Designing an antibody Fv against DddL

The binder covered a mixed surface of helices, loops and strands on DddL, a putative dimethylsulfoniopropionate lyase from Cereibacter sphaeroides. A helical stretch rich in arginine and lysine formed one part of the site, and loops carrying both basic and acidic side chains formed much of the rest. All structures and changes in binding described here were computed, and none was measured.

Target sequence: MHSLSERVEQLRLNDCPDWLYLLHEFDALYRQGSDGGSRPIRTHRKRVRDSLALIVEANPAVNDRPPEVKPVTAHLGRALDLGERGAVQGMSRALARVAGRLTWEYGYEKVPKALARKYAYCEILGPRGPICAERLILGFVLFAPSTTYPQHSHKDIEESYISVAGAWSENDAAVHAPGSLILNRPGLEHRITTGDLSPCLLAYAWTGSEERLNQPGMKLSSPRKARIEKGI

Starting Fv: VH: EVQLVQSGAEVKKPGESLKISCKASGYSFTSYWINWVRQMPGKGLEWMGRIYPGDSDTNYAGKFKDQVTISADKSISTAYLQWSSLKASDTAMYYCARLWDNWGYFDYWGQGTLVTVSS VL: DIQMTQSPSSLSASVGDRVTITCRASQDISYYLNWYQQKPGKAPKLLIYDASNLETGVPSRFSGSGSGTDFTFTISSLQPEDIATYYCQQYDNRPYTFGQGTKVEIK

Computed backbone of the complex, before any changes:
Amino acid sequence: MHSLSERVEQLRLNDCPDWLYLLHEFDALYRQGSDGGSRPIRTHRKRVRDSLALIVEANPAVNDRPPEVKPVTAHLGRALDLGERGAVQGMSRALARVAGRLTWEYGYEKVPKALARKYAYCEILGPRGPICAERLILGFVLFAPSTTYPQHSHKDIEESYISVAGAWSENDAAVHAPGSLILNRPGLEHRITTGDLSPCLLAYAWTGSEERLNQPGMKLSSPRKARIEKGI
Amino acid sequence: EVQLVQSGAEVKKPGESLKISCKASGYSFTSYWINWVRQMPGKGLEWMGRIYPGDSDTNYAGKFKDQVTISADKSISTAYLQWSSLKASDTAMYYCARLWDNWGYFDYWGQGTLVTVSS
Amino acid sequence: DIQMTQSPSSLSASVGDRVTITCRASQDISYYLNWYQQKPGKAPKLLIYDASNLETGVPSRFSGSGSGTDFTFTISSLQPEDIATYYCQQYDNRPYTFGQGTKVEIK
């Protein structure tokens, strides 16, 4: 009798065309406007794209995560519809292909109960997967209509948001167009406020030191609940 | 315009204490890391450590941990590098430098403070 | 700690020459590497950030390339004002570390 060594094949990005397509749309989103904007914004866009290119070339592991929903995810279908009719429709189509596989979660600190009903995020690429990476985190944040969300910078992390769907403003200023980037910079308070009639879907990216991005519990509660400086 | 202005040159004897300063202007002092870099005579650059003045979070390179103290006074936008007991081997040029945006490169440097510890 | 090894330690070249300096990291640091110029008696000055990006106001004869562990800094046509010591510096992980420096002189 011939005994063959059975291996559990590690799922890899090249085996996952829908994930790969979504990452292609992230690259396109961050390429848009790359020759414009301030130097900090151009540098950040380039960092995201360069990190993503290196990660994709390496054919990283893809580890399934159990799908999870939050109260705000009732708005996801409407957000994707809006995005498909907008300027960044490719991203909305790509996200729709994997929408049922997303793990929606809350942040690392205590979240006010009212806010928990109005937002959630999902990581698609990062230390916690599903697409494994150590020097880049990509994902989405979904907001209900009429949401105010304060942002806080991290000391060792650059964070950006790009609108995929819906209307939003920074610090009650002019409404941002789809594809516009907000960079969460030191010393500036950023407050996201969404419109009254439509949900808002943002793509996000985190670049930072490998040490900071790989910290346990960056996704959700752990015994050490304060992974964002706010809860320390 | 961003400026980092360091305190003047110091001549000290072994065993003496010293606190040198780096005064920042032209930006939000509490929102950027300030780093200290040593350059011994005729040698290269060595990162000593850094402070985030907004919350006094401090990191040291291992060889400088417990050898120096890095601190800041946000009321006067000033960072400090301090020795409790100088050694002749502390003779060097000391630079402060700002870390761009929270992560990256040192975009602004102080002019340097020469510390001479005669043995 | 991540060790940064520059080569050569010093070099001497003529005005107009192409100068190449290499920097090797003891582990993969992605593109998180900067190049600084230090003229005698002066503070270091940033020239190149993130391996290949030219700082504002830096002449285009300066360039950088590489990722992972092997990085290259190039002066395409050496000028008299380029006499300095050049340092690579990684920021992927603390402690941030510099190469030992490369002294560039004119023949």
């Amino acid at each position: 009798m011939h005994s063959l060594s059975e291996r559990v094949e590690q799922l890899r990005l090249n085996d996952c065309p829908d994930w790969l397509y979504l990452l292609h749309e992230f690259d396109a989103l961050y390429r848009q406007g790359s020759d414009g904007g301030s130097r900090p914004i151009r540098t950040h866009r380039k960092r995201v794209r360069d990190s993503l290119a290196l990660i994709v070339e390496a054919n990283p592991a893809v580890n399934d995560r159990p799908p999870e929903v939050k109260p705000v995810t009732a708005h996801l279908g409407r957000a994707l519809d809006l995005g498909e009719r907008g300027a960044v429709q490719g991203m909305s189509r790509a996200l729709a292909r994997v929408a049922g596989r997303l793990t929606w979660e809350y942040g690392y600190e205590k979240v006010p109960k009212a806010l928990a009903r109005k937002y959630a995020y999902c990581e698609i690429l990062g230390p916690r997967g599903p697409i494994c990476a150590e020097r880049l985190i990509l994902g989405f944040v979904l907001f209900a209509p009429s949401t105010t969300y304060p942002q806080h910078s991290h000391k060792d992390i650059e964070e950006s948001y790009i609108s995929v769907a819906g209307a939003w403003s920074e610090n009650d200023a002019a409404v941002h167009a789809p594809g516009s980037l907000i960079l969460n910079r030191p010393g500036l308070e950023h407050r996201i406020t969404t419109g009254d009639l439509s949900p808002c879907l943002l793509a996000y990216a985190w670049t930072g030191s490998e040490e900071r991005l790989n910290q346990p519990g960056m996704k959700l509660s752990s015994p050490r609940k304060a992974r964002i400086e706010k809860g320390i | 315009e961003v400026q980092l202005v360091q305190s003047g040159a110091e001549v000290k004897k072994p065993g003496e204490s010293l606190k040198i300063s780096c005064k920042a202007s032209g930006y939000s002092f509490t929102s950027y890391w300030i780093n200290w870099v040593r350059q011994m005579p005729g040698k290269g650059l060595e990162w000593m450590g850094r402070i985030y003045p907004g919350d006094s979070d401090t990191n040291y390179a291992g060889k400088f941990k417990d050898q120096v103290t890095i601190s800041a006074d946000k009321s006067i936008s000033t960072a400090y590098l301090q020795w409790s007991s100088l050694k002749a081997s502390d003779t060097a040029m000391y630079y402060c430098a700002r870390l761009w945006d929270n992560w990256g490169y040192f975009d602004y440097w102080g002019q340097g403070t020469l510390v001479t510890v005669s043995s | 700690d991540i060790q940064m090894t520059q080569s050569p330690s010093s070099l001497s070249a003529s005005v107009g020459d192409r100068v190449t300096i290499t920097c090797r990291a003891s582990q993969d640091i992605s593109y998180y590497l900067n190049w600084y110029q230090q003229k005698p008696g002066k503070a270091p000055k940033l020239l190149i950030y993130d391996a290949s990006n030219l700082e504002t106001g830096v002449p285009s004869r300066f360039s950088g390339s590489g990722s992972g562990t092997d990085f290259t800094f190039t002066i395409s046509s050496l000028q008299p004002e380029d006499i300095a010591t050049y340092y690579c510096q990684q920021y992927d992980n603390r402690p941030y570390t510099f190469g030992q420096g490369t002294k560039v002189e004119i023949k």

Binder residues carry the prefix H: for the heavy chain or L: for the light chain, and target residues have no prefix. Numbering is sequential along each chain and follows no antibody scheme.

In the starting model, H:W33 and H:Y52 lay against K155, which formed salt bridges with H:D55 and H:D57, while H:R50 paired with D156. CDR-H3 reached from this loop to the helix bearing R47. The light chain set L:E55 against R39, L:D50 against R47, L:D92 against R135 and L:R94 against E211. Each step was made on the running best and compared with it.

1. Binding after H:N59R, H:W100Y and L:N93S was predicted to be weaker. H:W100 in CDR-H3 had rested against P40, T43 and R47, whereas H:N59 had no steady contact and L:N93 only grazed E211. The variant could not be placed reliably on the target, so its contacts offered no explanation. The starting design was kept.

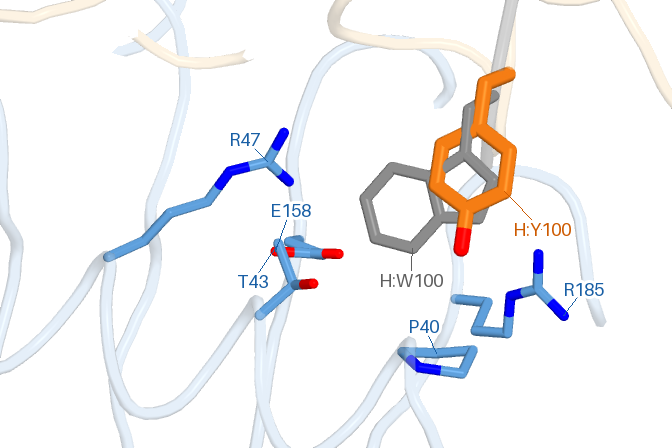
H:W100Y near P40, T43 and R47, with the old side chain in gray, the new one in orange and target residues in blue. Only one of the repeated predictions is pictured each time, with dashes for its possible hydrogen bonds; some don't hold up in repeat predictions, and the text doesn't count them.

2. In the variant with H:S31Y, H:N102Y, L:R94Y and L:Y96S, modelled binding was far weaker than in the running best. H:N102 had hydrogen-bonded to the H154 backbone and fitted against K155, D156 and P186, while H:S31 and L:Y96 made only marginal contact. No dependable pose emerged. Crowding at H:102 or loss of the salt bridge from L:R94 to E211 may have contributed, and the set was discarded.

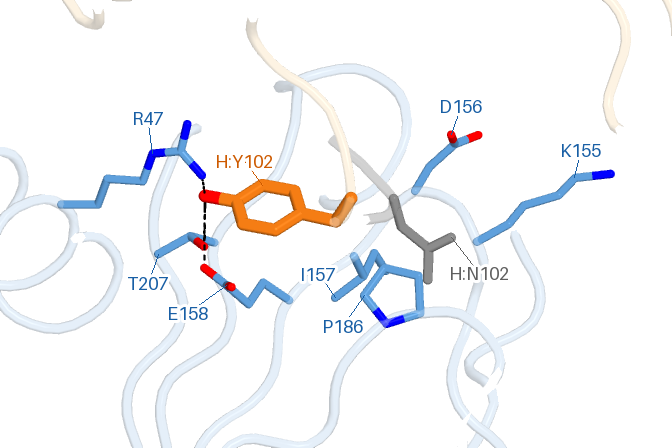
H:N102Y beside K155, D156, E158 and P186.

3. When H:W100Y and H:G104D were introduced, the predicted verdict was impaired binding. H:G104 had just brushed R47. An aspartate might be expected to pair with that arginine, but the model gave no trustworthy placement in which to check. The starting design remained the running best.

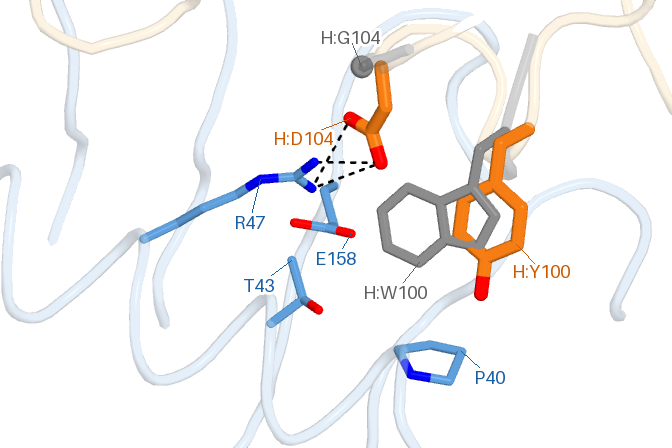
H:W100Y and H:G104D with P40, T43, R47 and E158.

4. Predicted affinity for H:W100Y, H:G104N, L:S30W and L:Y96W together was improved. In CDR-L1, L:S30 had contacted only R135, whereas L:W30 also spread over S51, L54 and I55, a largely nonpolar patch suited to an indole ring. H:N104 settled against R47, and H:W33 gained a hydrogen bond to D156. H:Y100 made less contact than the tryptophan had, and L:W96 made no steady contact. The added packing at L:30 was a plausible source of the gain, although it was not tested alone. All four substitutions were carried forward.

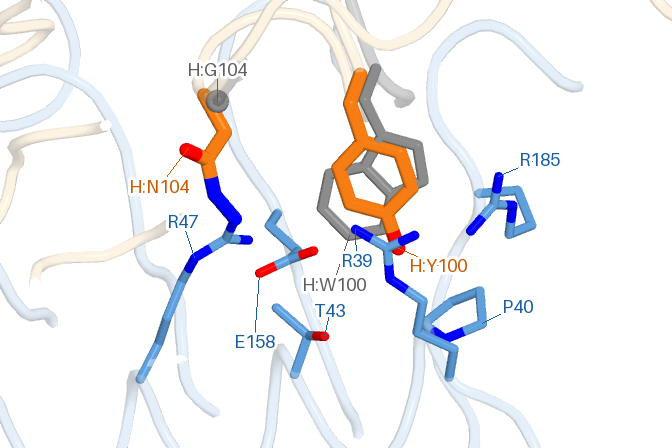
H:W100Y and H:G104N among R39, P40, T43, R47 and R185.

5. The next step examined H:N102D and H:N104S, and the prediction was reduced binding. The hydrogen bond from H:102 moved from the backbone of K155 to that of D156, and H:W33 lost its bond to D156. H:S104 hydrogen-bonded to R47, where the asparagine had packed. Placing a carboxylate against the acidic D156 may have been costly, but the two effects could not be separated. Neither substitution was kept.

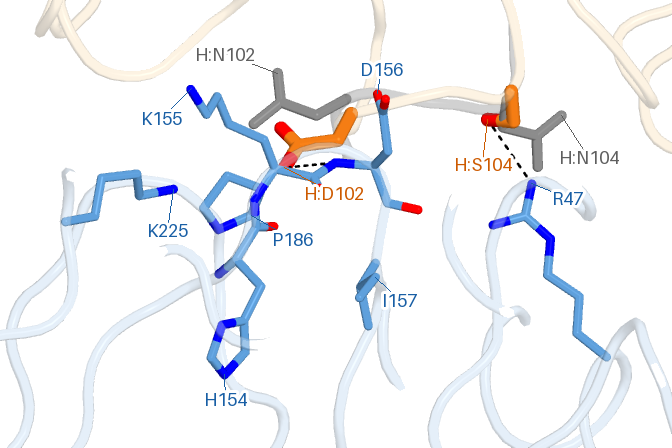
H:N102D and H:N104S with R47, K155, D156 and P186.

6. Binding after H:W103N and L:N53L was predicted to be stronger. H:W103 had lain across R47, D156, E158, T207 and G208. The smaller asparagine hydrogen-bonded to D156 and the K155 backbone, and through its own backbone to R212. H:N104 also bonded to R212, and H:D101 no longer sat close to the like charge of E158. In CDR-L2, L:L53 touched K46 as its predecessor had. The new polar network seemed the likelier cause, and both substitutions entered the running best.

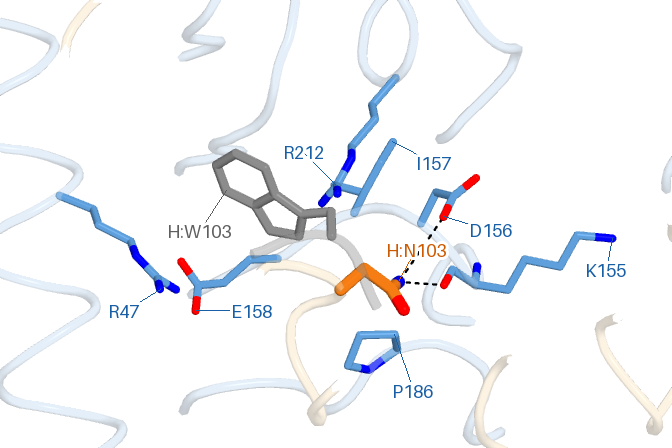
H:W103N amid R47, K155, D156, E158 and R212.

7. In the H:N103W variant, the computed association with the target was far weaker than in the running best. The restored tryptophan leaned on D156 and R212 and bonded to the D156 backbone, but the asparagine's hydrogen bonds disappeared, as did those from H:N104 to R212 and from L:Y32 to G208. This single reversion showed that the model preferred asparagine in this version of the loop, probably for its polar network. H:N103 stayed.

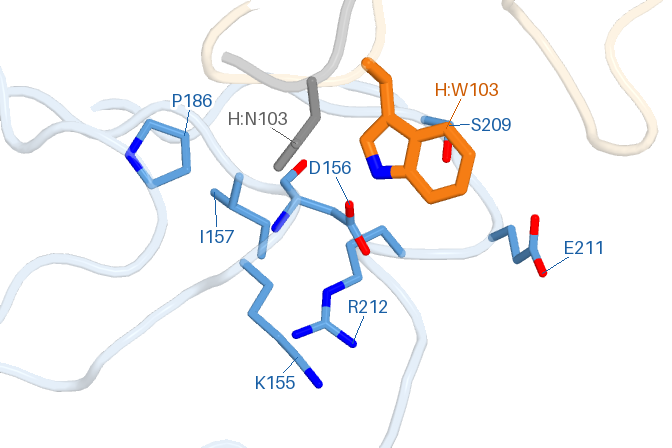
H:N103W next to K155, D156 and R212.

8. With H:S31Y introduced in CDR-H1, the computed verdict for binding was impairment. The serine had only skimmed P186 and L188, while the tyrosine pressed against S153, P186 and G187. However, H:Y32 lost its hydrogen bond to R185, H:D101 its packing on R185, and H:N102 its packing on E158. The larger ring apparently cost its neighbours more than it contributed, and the serine was retained.

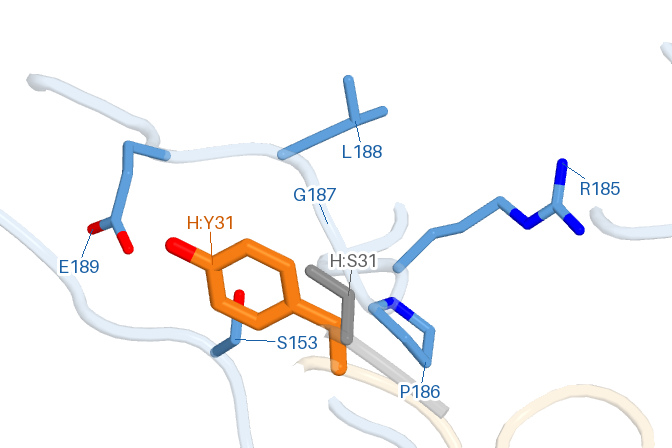
H:S31Y near S153, R185, P186 and G187.

9. Predicted affinity for H:Y100W was compromised. The tryptophan made fuller contact with P40, which the tyrosine had scarcely reached. Elsewhere, the hydrogen bonds from H:Y32 to R185 and from H:N104 to R212 were lost, along with the contact of L:Y31 with L54. The extra bulk may have disturbed the loop as it was then arranged. The running best was unchanged.

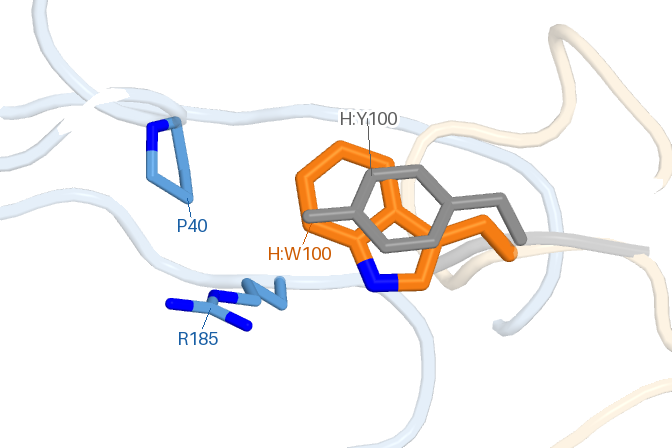
H:Y100W with P40 and R185.

10. This step tested H:R98K, H:Y100W and H:N103W, and the predicted call was reduced binding. The binder shifted on the target. H:W103 gave up the asparagine's hydrogen bonds to lie against S153, H154, I157 and P186, and H:W100 only grazed the helix. H:D101 lost its salt bridge to R185, and neither residue at H:98 touched the target steadily. The new packing seemed a poor exchange for the polar contacts, and the set was dropped.

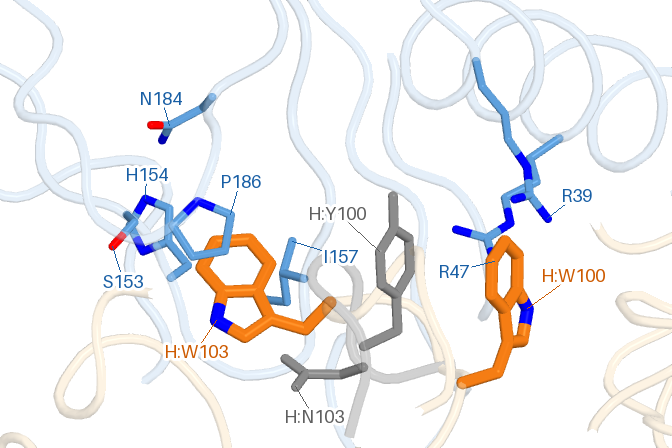
H:N103W and H:Y100W with R39, R47, S153, H154, I157 and P186.

11. Binding after H:N102A and H:N103W was modelled as far weaker. Between them, the asparagines had hydrogen-bonded to K155, D156, E158 and R212. Their replacements offered only packing, H:A102 against D156 and P186 and H:W103 against G208 and S209, while H:D101 switched its salt bridge from R185 to R47. Stripping polar partners from such a charged patch probably explained the loss. The design from step 6 stood.

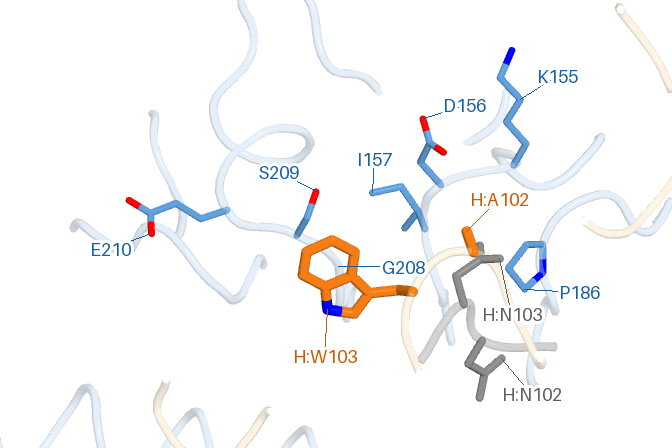
H:N102A and H:N103W near D156, P186, G208 and S209, with the old binder laid onto the new pose.

12. In the variant with H:Y100W, H:N103W, H:N104S and H:Y105H, predicted binding was stronger than in the running best. H:W100 now covered P40, T43 and R185 and made a backbone hydrogen bond to R185. H:W103 traded the asparagine's network for packing along R47, T207, G208 and S209. H:S104 hydrogen-bonded to R47, and H:H105, like the tyrosine before it, hardly met the target. H:D101 paired with R47 in place of R185, although it again approached E158, and H:D57 gained a salt bridge to R212. Each tryptophan had been unfavorable alone, so the changes at H:104 and H:105 may have let the rings seat differently. All four were carried forward.

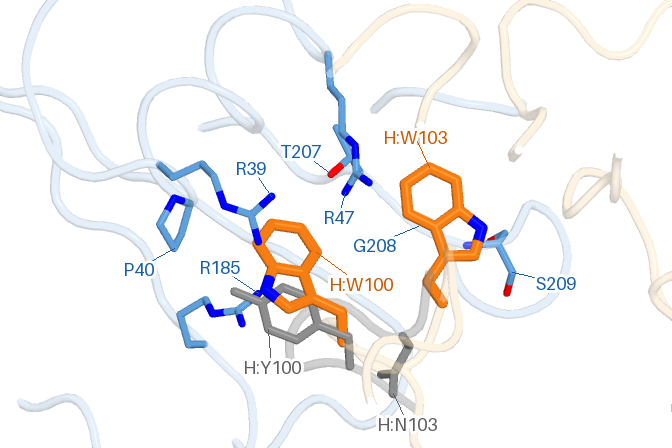
H:N103W and H:Y100W with P40, R47, R185, T207, G208 and S209.

13. When H:N102A and L:S52D were introduced, the predicted verdict was a slight impairment of binding. L:D52 turned a glancing contact with K46 into a salt bridge. The alanine touched D156 and P186 but lacked the hydrogen bond to the K155 backbone, which H:W33 took up. H:D57 also parted from R212, and H:W103 from R47. The gains may have partly offset the losses, but the pair was not kept.

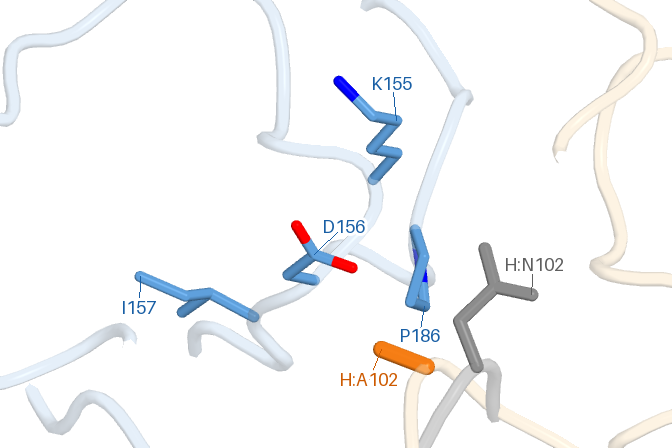
H:N102A beside K155, D156, I157 and P186.

14. Computed affinity for H:S104T was compromised. Threonine preserved the hydrogen bond to R47 and added packing against it, but H:W103 lost its own contact with that arginine. The salt bridge from H:D57 to R212 and the backbone bond from L:D28 to R135 also disappeared. The added methyl group may have competed with the neighbouring tryptophan for room, and the serine remained.

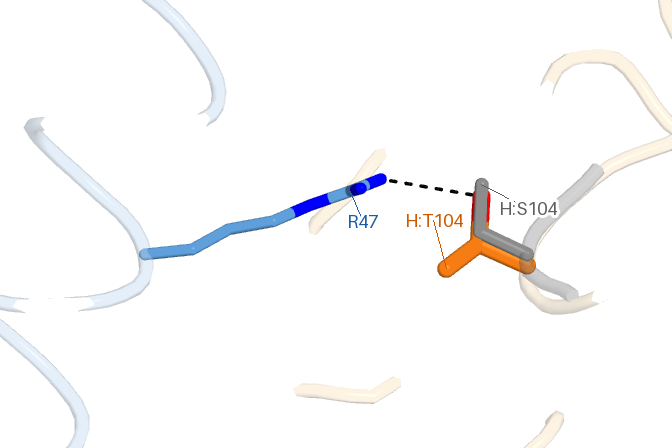
H:S104T beside R47.

The design from step 12 was the best overall and was predicted to bind far better than the start, with a confidently modelled interface. Its net substitutions were H:G104S, H:Y105H, L:S30W, L:N53L and L:Y96W.

Final Fv: VH: EVQLVQSGAEVKKPGESLKISCKASGYSFTSYWINWVRQMPGKGLEWMGRIYPGDSDTNYAGKFKDQVTISADKSISTAYLQWSSLKASDTAMYYCARLWDNWSHFDYWGQGTLVTVSS VL: DIQMTQSPSSLSASVGDRVTITCRASQDIWYYLNWYQQKPGKAPKLLIYDASLLETGVPSRFSGSGSGTDFTFTISSLQPEDIATYYCQQYDNRPWTFGQGTKVEIK

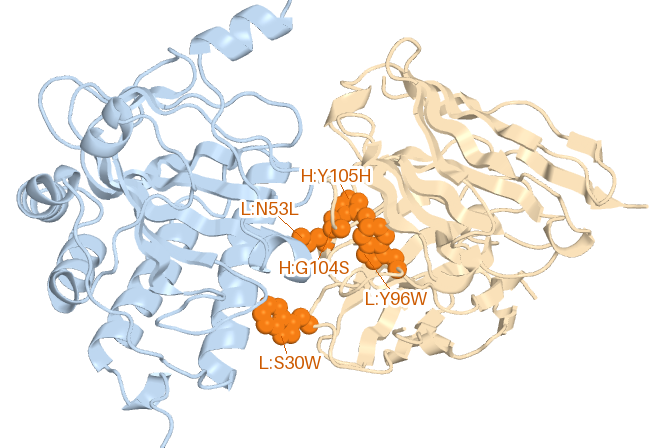
The final complex, with the target in pale blue, the binder in pale orange and the side chains that differ from the start as orange spheres.

The predictions favored a binder that answered this surface charge for charge. Acidic side chains at H:55, H:57, H:101, L:50, L:55 and L:92 met the basic K155, R212, R47, R39 and R135, while arginines at H:50 and L:94 met D156 and E211, although most of these pairs were never varied. Aromatic rings supplied the packing, with H:W33 and H:Y52 on K155, and L:W30, L:Y31 and L:Y49 along the helical stretch.

In CDR-H3, the models favored matched combinations. Tyrosine at H:100 suited asparagines at H:103 and H:104, but the best loop had tryptophans at H:100 and H:103, a small hydrogen-bonding serine at H:104 and histidine at H:105. Both arrangements kept asparagine at H:102, and every variant replacing it fared worse, though none changed it alone. The predictions argued against exchanging single residues between these arrangements, against tyrosine at H:31 and against threonine at H:104, where added contact came at the expense of neighbouring interactions.